# Reshaping a minibinder for a Chloroflexota UPF0102 protein

The target is FKZ61_12775, a UPF0102 family protein from Chloroflexota. The site combines a strand and loop near its C-terminus, a neighbouring loop bearing a phenylalanine, and a helical patch alongside.

Target sequence: MPRDPRRSLGKTGEDLAAAHLTEAGLTILDRNWRCPAGEIDLVAQEMAPDFSRNGEPTPWLVLVEVRTRRGTHFGTALQSVTPRKQAKLREVAEHYVQQQGWTGPWRIDVVAIQMDRQGRLQAVEHIRHAVGGI

The starting design is a 69-residue minibinder that meets this surface mainly through its first and third helices.

Starting sequence: QVLTPSEEARMLMQQFWALRKKFLKTGDPKVKKALEAVNERAQKAPGVSEGEKENYQQMLDEAMEEMAQ

Each round makes a change to the parent sequence, meaning the best design so far. However believable they look, all structures and outcomes here are computed, not measured.

## Round 1: Gln58Ile

Problem: Binder Gln58, on helix 3, rests against target Ser80 and hydrogen-bonds to it. Does Gln58Ile help or hurt?

Solution: Neither, by prediction, so the parent sequence stays. Isoleucine finds no lasting contact with the target, which suggests that the hydrogen bond contributes little.

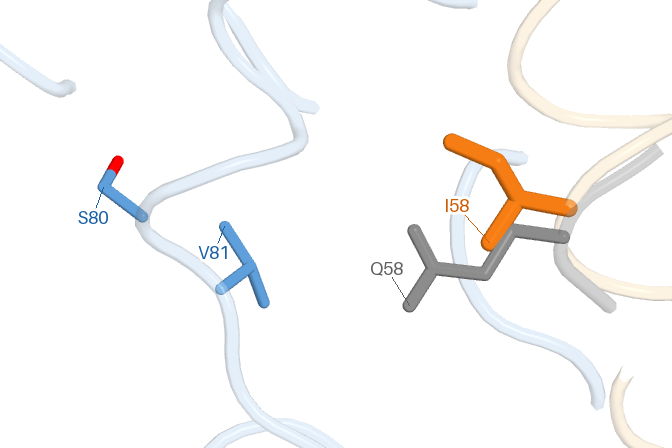
Gln58Ile with target Ser80 and Val81, showing the old side chain in gray, the new one in orange and target residues in blue. Throughout, dashed lines are the polar contacts of just the one model drawn; the text follows the consensus of the predictions, so the two can differ.

## Round 2: Glu52Thr

Problem: Binder Glu52, on helix 3, lies against target Ile127 and Arg128, forming a salt bridge with the arginine and a hydrogen bond to its backbone. What does Glu52Thr mean for target engagement?

Solution: Much weaker predicted engagement, and the change is dropped. No reliable bound arrangement emerges. Threonine is short and neutral, so it probably cannot reproduce glutamate's hold on the arginine.

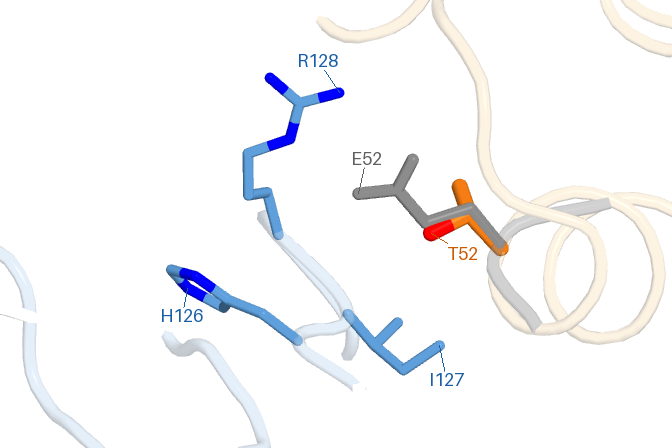
Glu52Thr overlaid on the parent's pose, with target His126, Ile127 and Arg128.

## Round 3: Lys21Leu

Problem: Binder Lys21, on helix 1, leans on the target's last residue, Ile134. Should we expect Lys21Leu to boost binding?

Solution: No, expect a steep decline, so lysine stays. Leucine makes no consistent target contact, and the bond from binder Gln58 to target Ser80 disappears. These small losses hardly explain the drop; perhaps this position prefers a long, charged side chain.

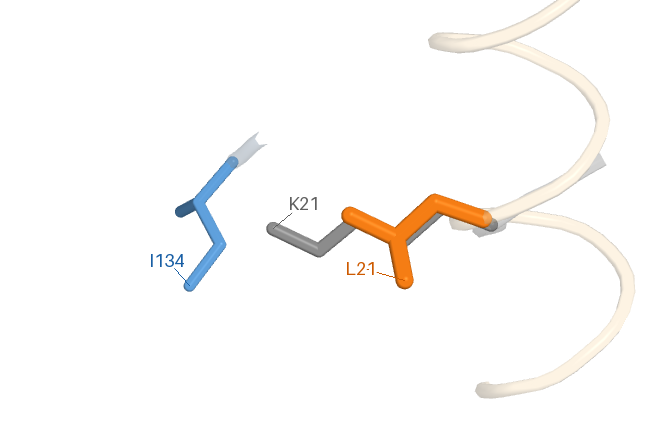
Lys21Leu with target Ile134.

## Round 4: Arg10Asp

Problem: Binder Arg10, on helix 1, forms a salt bridge with target Glu46 and touches Ala48 and Pro49. It also sits near the target's positively charged Arg107 and Arg128. Is binding preserved with Arg10Asp?

Solution: Yes, essentially preserved in the model, and the change is not adopted. Aspartate hydrogen-bonds to target His129. Elsewhere, binder Leu3 meets target Phe51 and binder Tyr56 bonds to the backbone of target Arg128. However, binder Trp17 stops packing against target His129, and binder Arg20 approaches the like charge of target Arg90. Gains and losses may cancel.

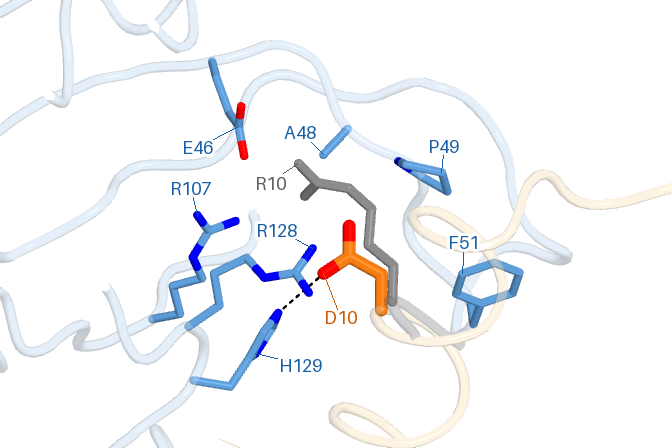
Arg10Asp with target Glu46, Ala48, Pro49, Phe51, Arg107, Arg128 and His129.

## Round 5: Met13Phe

Problem: Binder Met13, on helix 1, nestles against target Arg128 and His129. Does Met13Phe help or hurt?

Solution: It hurts predicted binding badly, so methionine remains. The variant cannot be placed on the target with confidence. A rigid ring may not fit where flexible methionine can bend around its neighbours.

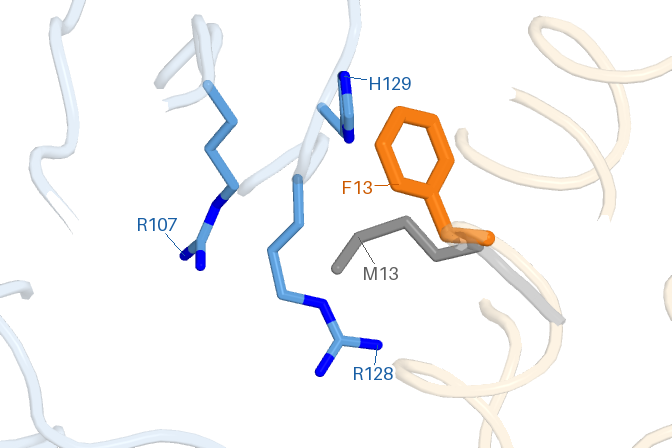
Met13Phe superimposed on the parent's pose, with target Arg107, Arg128 and His129.

## Round 6: Gln58Pro

Problem: Binder Gln58 still hydrogen-bonds to target Ser80 from helix 3. What consequence would you predict for Gln58Pro?

Solution: Engagement is expected to be far weaker, and proline is discarded. The binder adopts a different pose, with no sustained target contact from Pro58. Since isoleucine gives up the same bond harmlessly, the likely cause is proline's tendency to disrupt a helix.

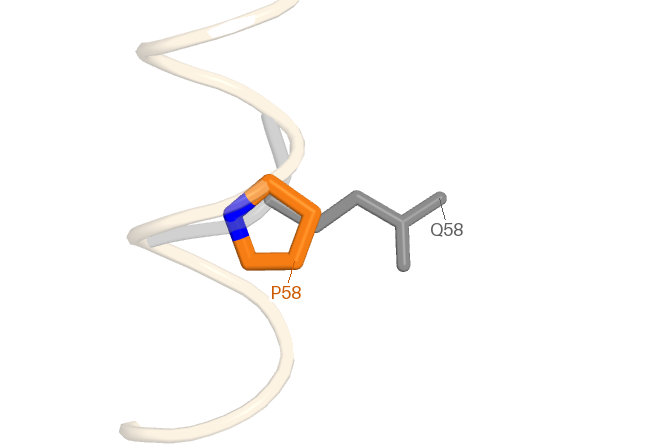
Gln58Pro with the old binder laid onto the new pose and no target residue near enough to draw.

## Round 7: Glu52Ile

Problem: Binder Glu52 combines polar bonds to target Arg128 with packing against that residue and Ile127. Should we expect Glu52Ile to boost binding?

Solution: No, a large decline is predicted, and glutamate stays. The model finds no convincing complex. Like threonine, isoleucine is uncharged and branches close to the backbone, so the pair suggests that hydrophobic bulk cannot replace glutamate's reach and charge.

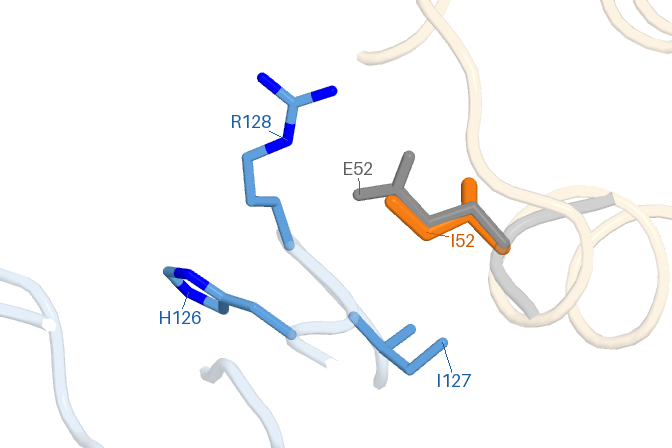
Glu52Ile placed on the parent's pose, with target His126, Ile127 and Arg128.

## Round 8: Met11Glu

Problem: Binder Met11, on helix 1, sits against target Phe51. Is binding preserved in the Met11Glu variant?

Solution: No, predicted binding is sharply reduced, and the change is set aside. The binder's placement becomes uncertain. A negative carboxylate is plausibly a poor neighbour for the aromatic ring, which offers little compensation for the water it would displace.

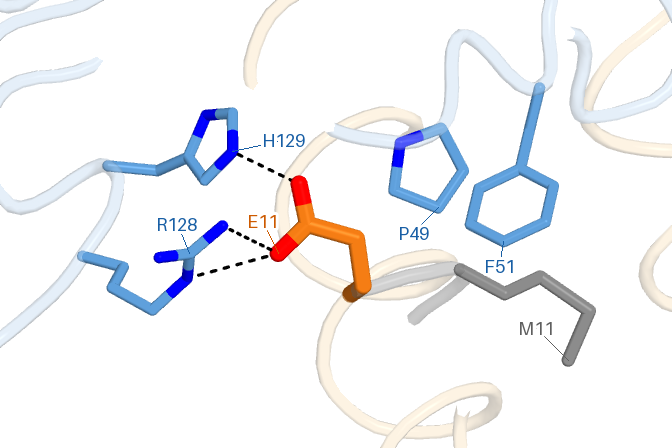
Met11Glu with target Pro49, Phe51, Arg128 and His129.

## Round 9: Ser49Phe

Problem: Binder Ser49, in the loop before helix 3, only grazes target His126. Does Ser49Phe help or hurt?

Solution: It hurts greatly in the prediction, so serine stays. No dependable pose appears, which such a faint original contact does not explain. Serine often caps the start of a helix, and phenylalanine may remove that support or crowd the loop.

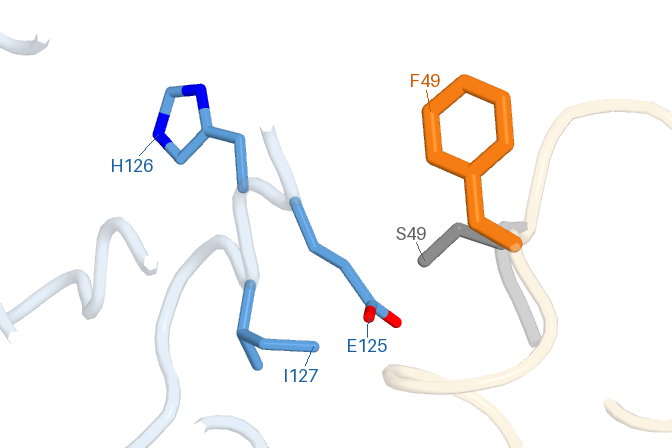
Ser49Phe overlaid on the parent's pose, with target Glu125, His126 and Ile127.

## Round 10: Gly47Trp

Problem: Binder Gly47, in the same loop, hydrogen-bonds through its backbone to target Arg128. How should Gly47Trp affect engagement?

Solution: Computed engagement is much weaker, and glycine is retained. The binder docks differently, with tryptophan against target Phe51. The original loop may depend on glycine's small size and backbone freedom to approach the arginine.

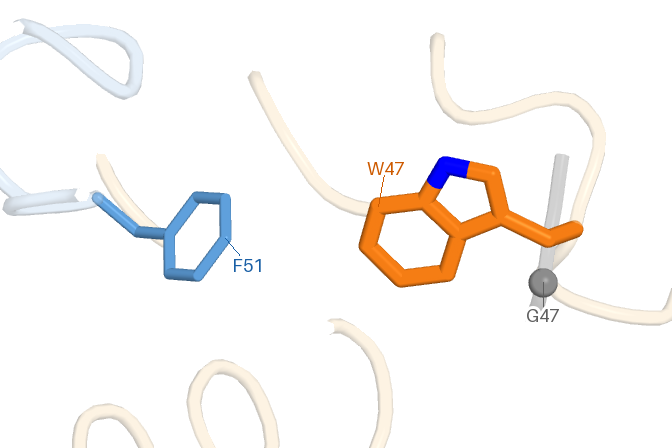
Gly47Trp with target Phe51, the old binder laid onto the new pose.

## Round 11: Arg10Glu

Problem: Binder Arg10 pairs with target Glu46 and touches Ala48 and Pro49, close to the target's Arg107 and Arg128. Should we expect Arg10Glu to boost binding?

Solution: Yes, a boost is predicted, and this variant becomes the parent sequence. Glutamate packs against target Phe51 and His129 and hydrogen-bonds to the histidine. A negative charge should suit the nearby arginines, but aspartate offers that charge and a similar bond without a gain. Glutamate's extra carbon, and the packing it allows, probably makes the difference.

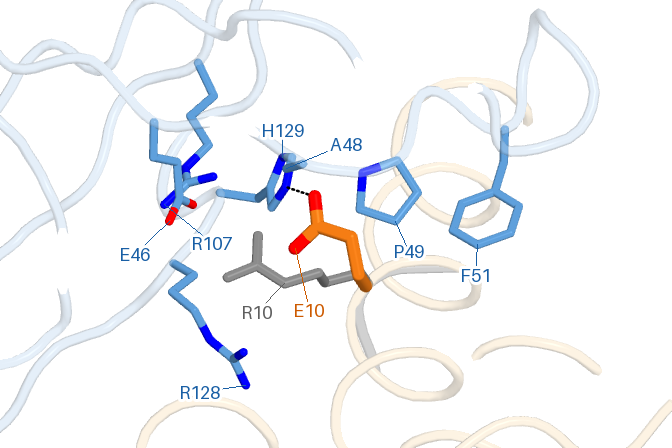
Arg10Glu with target Glu46, Ala48, Pro49, Phe51, Arg107, Arg128 and His129.

## Round 12: Lys21Arg

Problem: In the new parent sequence, binder Lys21 just brushes target Ile134. Is binding preserved with Lys21Arg?

Solution: Yes, predicted binding is essentially unchanged, so lysine stays. Arginine lies along target Gly133 and Ile134 without clear benefit. Set beside leucine, it suggests that length and positive charge matter more here than added packing.

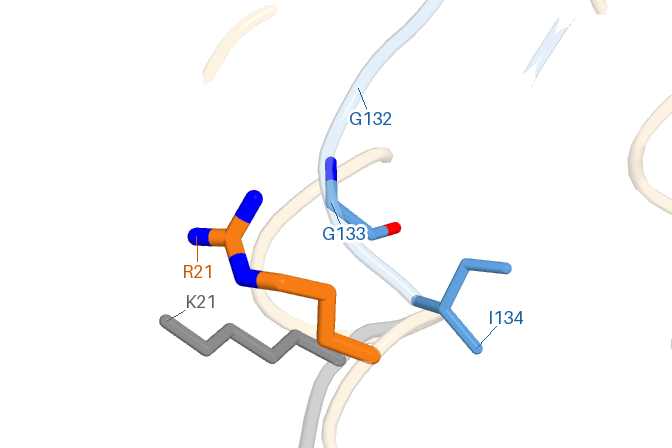
Lys21Arg with target Gly132, Gly133 and Ile134.

## Round 13: Met11Phe

Problem: Binder Met11 still contacts target Phe51. Does Met11Phe help or hurt?

Solution: Neither, according to the model, and methionine is kept. Phenylalanine meets the same target ring, apparently supplying an equivalent nonpolar surface with no bonus for being aromatic.

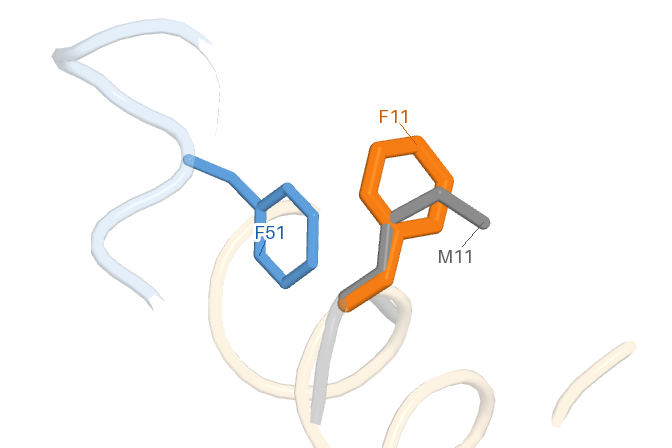
Met11Phe with target Phe51.

## Round 14: Asn55Ser

Problem: Binder Asn55, on helix 3, touches target Leu78 and Ile127 and hydrogen-bonds to the backbone of target Ala130. What would Asn55Ser do to engagement?

Solution: Expect it to weaken considerably, so serine is not adopted. No trustworthy bound structure results. Serine can form hydrogen bonds, but is probably too short to reach that backbone while covering the hydrophobic side chains.

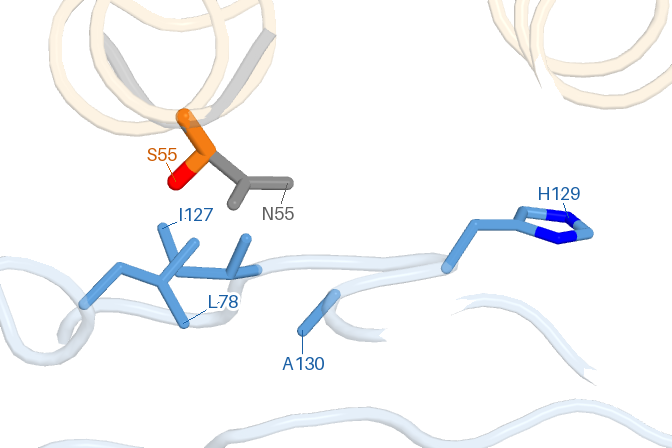
Asn55Ser superimposed on the parent's pose, with target Leu78, Ile127, His129 and Ala130.

## Round 15: Asn55His

Problem: Binder Asn55 spans target Leu78, Ile127 and the Ala130 backbone. Should we expect Asn55His to boost binding?

Solution: Yes, the model predicts a boost, and the parent sequence now carries Arg10Glu + Asn55His. Histidine keeps asparagine's packing and hydrogen bond while also pressing against target Ala130. Its ring seems to fill the space more completely without sacrificing the polar link.

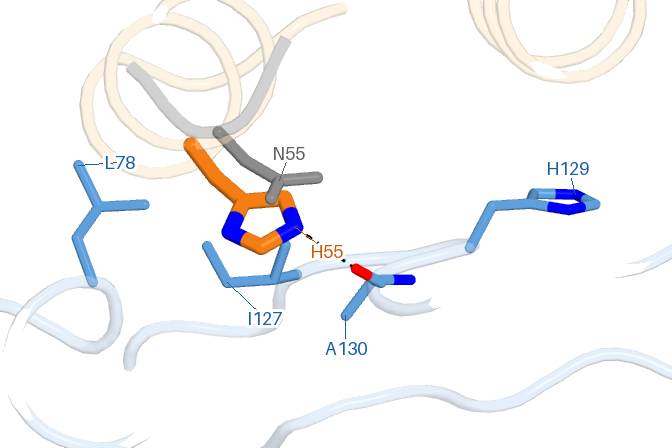
Asn55His with target Leu78, Ile127, His129 and Ala130.

## Round 16: Ala9Trp

Problem: Binder Ala9, on helix 1, makes only glancing contact with target Arg128. Is binding preserved in the Ala9Trp variant?

Solution: No, predicted binding is reduced, and alanine stays. Tryptophan settles against target Arg128. Binder Ser49 and the Glu52 backbone gain hydrogen bonds to target Glu125, and binder Glu52 meets target His126. However, binder Gly47 loses its backbone bond to target Arg128. The large ring may disturb an arrangement worth more than the added contacts.

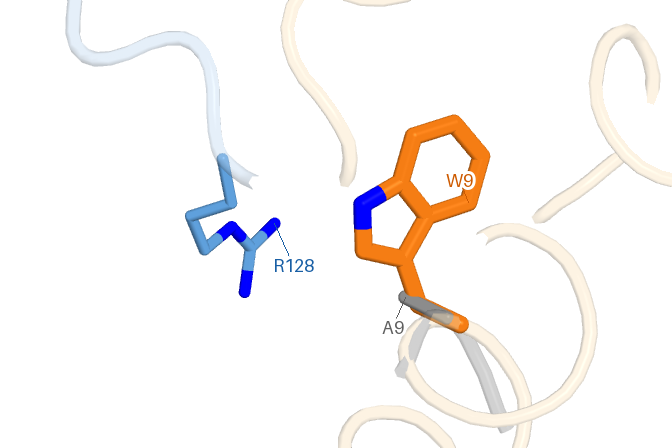
Ala9Trp with target Arg128.

## Round 17: Met11Lys

Problem: Binder Met11 rests on the ring of target Phe51. Does Met11Lys help or hurt?

Solution: Neither is predicted, and the parent sequence stands. Lysine keeps the contact, probably using its hydrocarbon stem while its charged tip reaches water. Glutamate, shorter and oppositely charged, apparently cannot do the same.

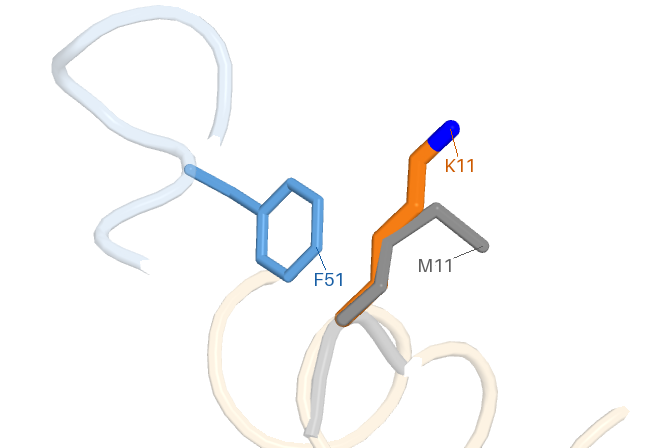
Met11Lys with target Phe51.

## Round 18: Glu54Lys

Problem: Binder Glu54, on helix 3, scarcely reaches target Leu78. What is the consequence of Glu54Lys for engagement?

Solution: Essentially no change is predicted, so glutamate remains. Lysine merely skims target Gln79, suggesting that this position is too peripheral for its charge to matter much.

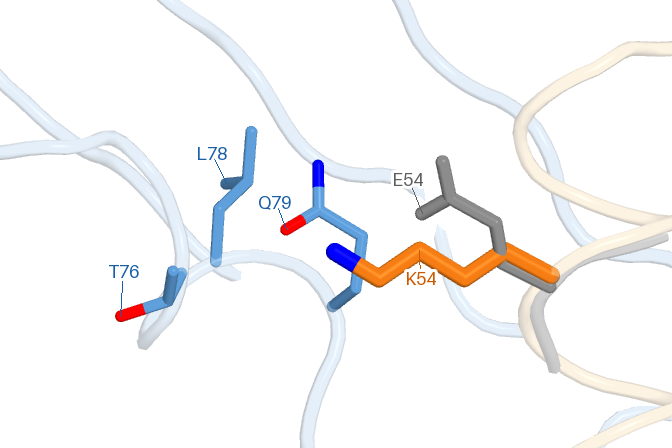
Glu54Lys with target Thr76, Leu78 and Gln79.

## The design with Arg10Glu + Asn55His

The best design overall carries Arg10Glu + Asn55His. It is predicted to bind better than the starting design, and its interface is modelled with confidence.

Final sequence: QVLTPSEEAEMLMQQFWALRKKFLKTGDPKVKKALEAVNERAQKAPGVSEGEKEHYQQMLDEAMEEMAQ

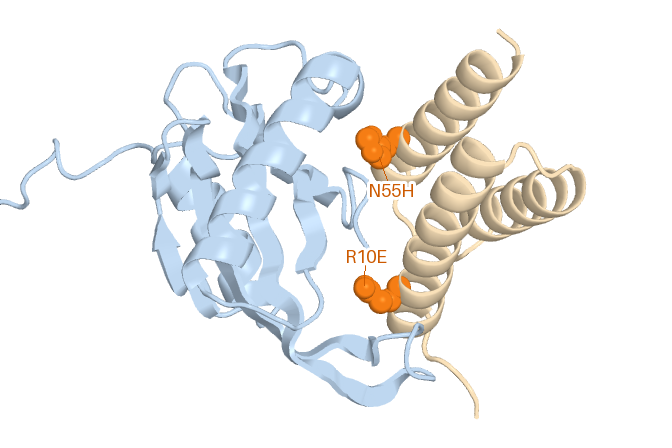
The whole final complex, with the target pale blue, the binder pale orange and the Arg10Glu + Asn55His side chains as orange spheres.

## What this target wants from a binder

The predictions favor a close fit along the target's Ile127 to Gly132, including hydrogen bonds to its backbone. Target Arg128 is central: binder Glu52 supplies a negative charge with reach, Gly47 a backbone bond, and Met13 flexible packing.

At binder position 10 they favor glutamate, which reaches target Phe51 and His129 and, in the final model, forms a salt bridge with target Arg107. At position 55 they favor histidine, which both packs and hydrogen-bonds. Position 11 accepts methionine, phenylalanine or lysine, each offering nonpolar surface to target Phe51, while position 21 accepts lysine or arginine. Binder Gln14, Trp17 and Tyr56 also bond to the target's backbone, though no round tests their importance.

The predictions disfavor bulky rings at binder positions 9, 13, 47 and 49, neutral branched residues at 52, serine at 55, glutamate at 11 and leucine at 21. Positions 54 and 58 look more forgiving, provided the change does not threaten the helix as proline at 58 appears to.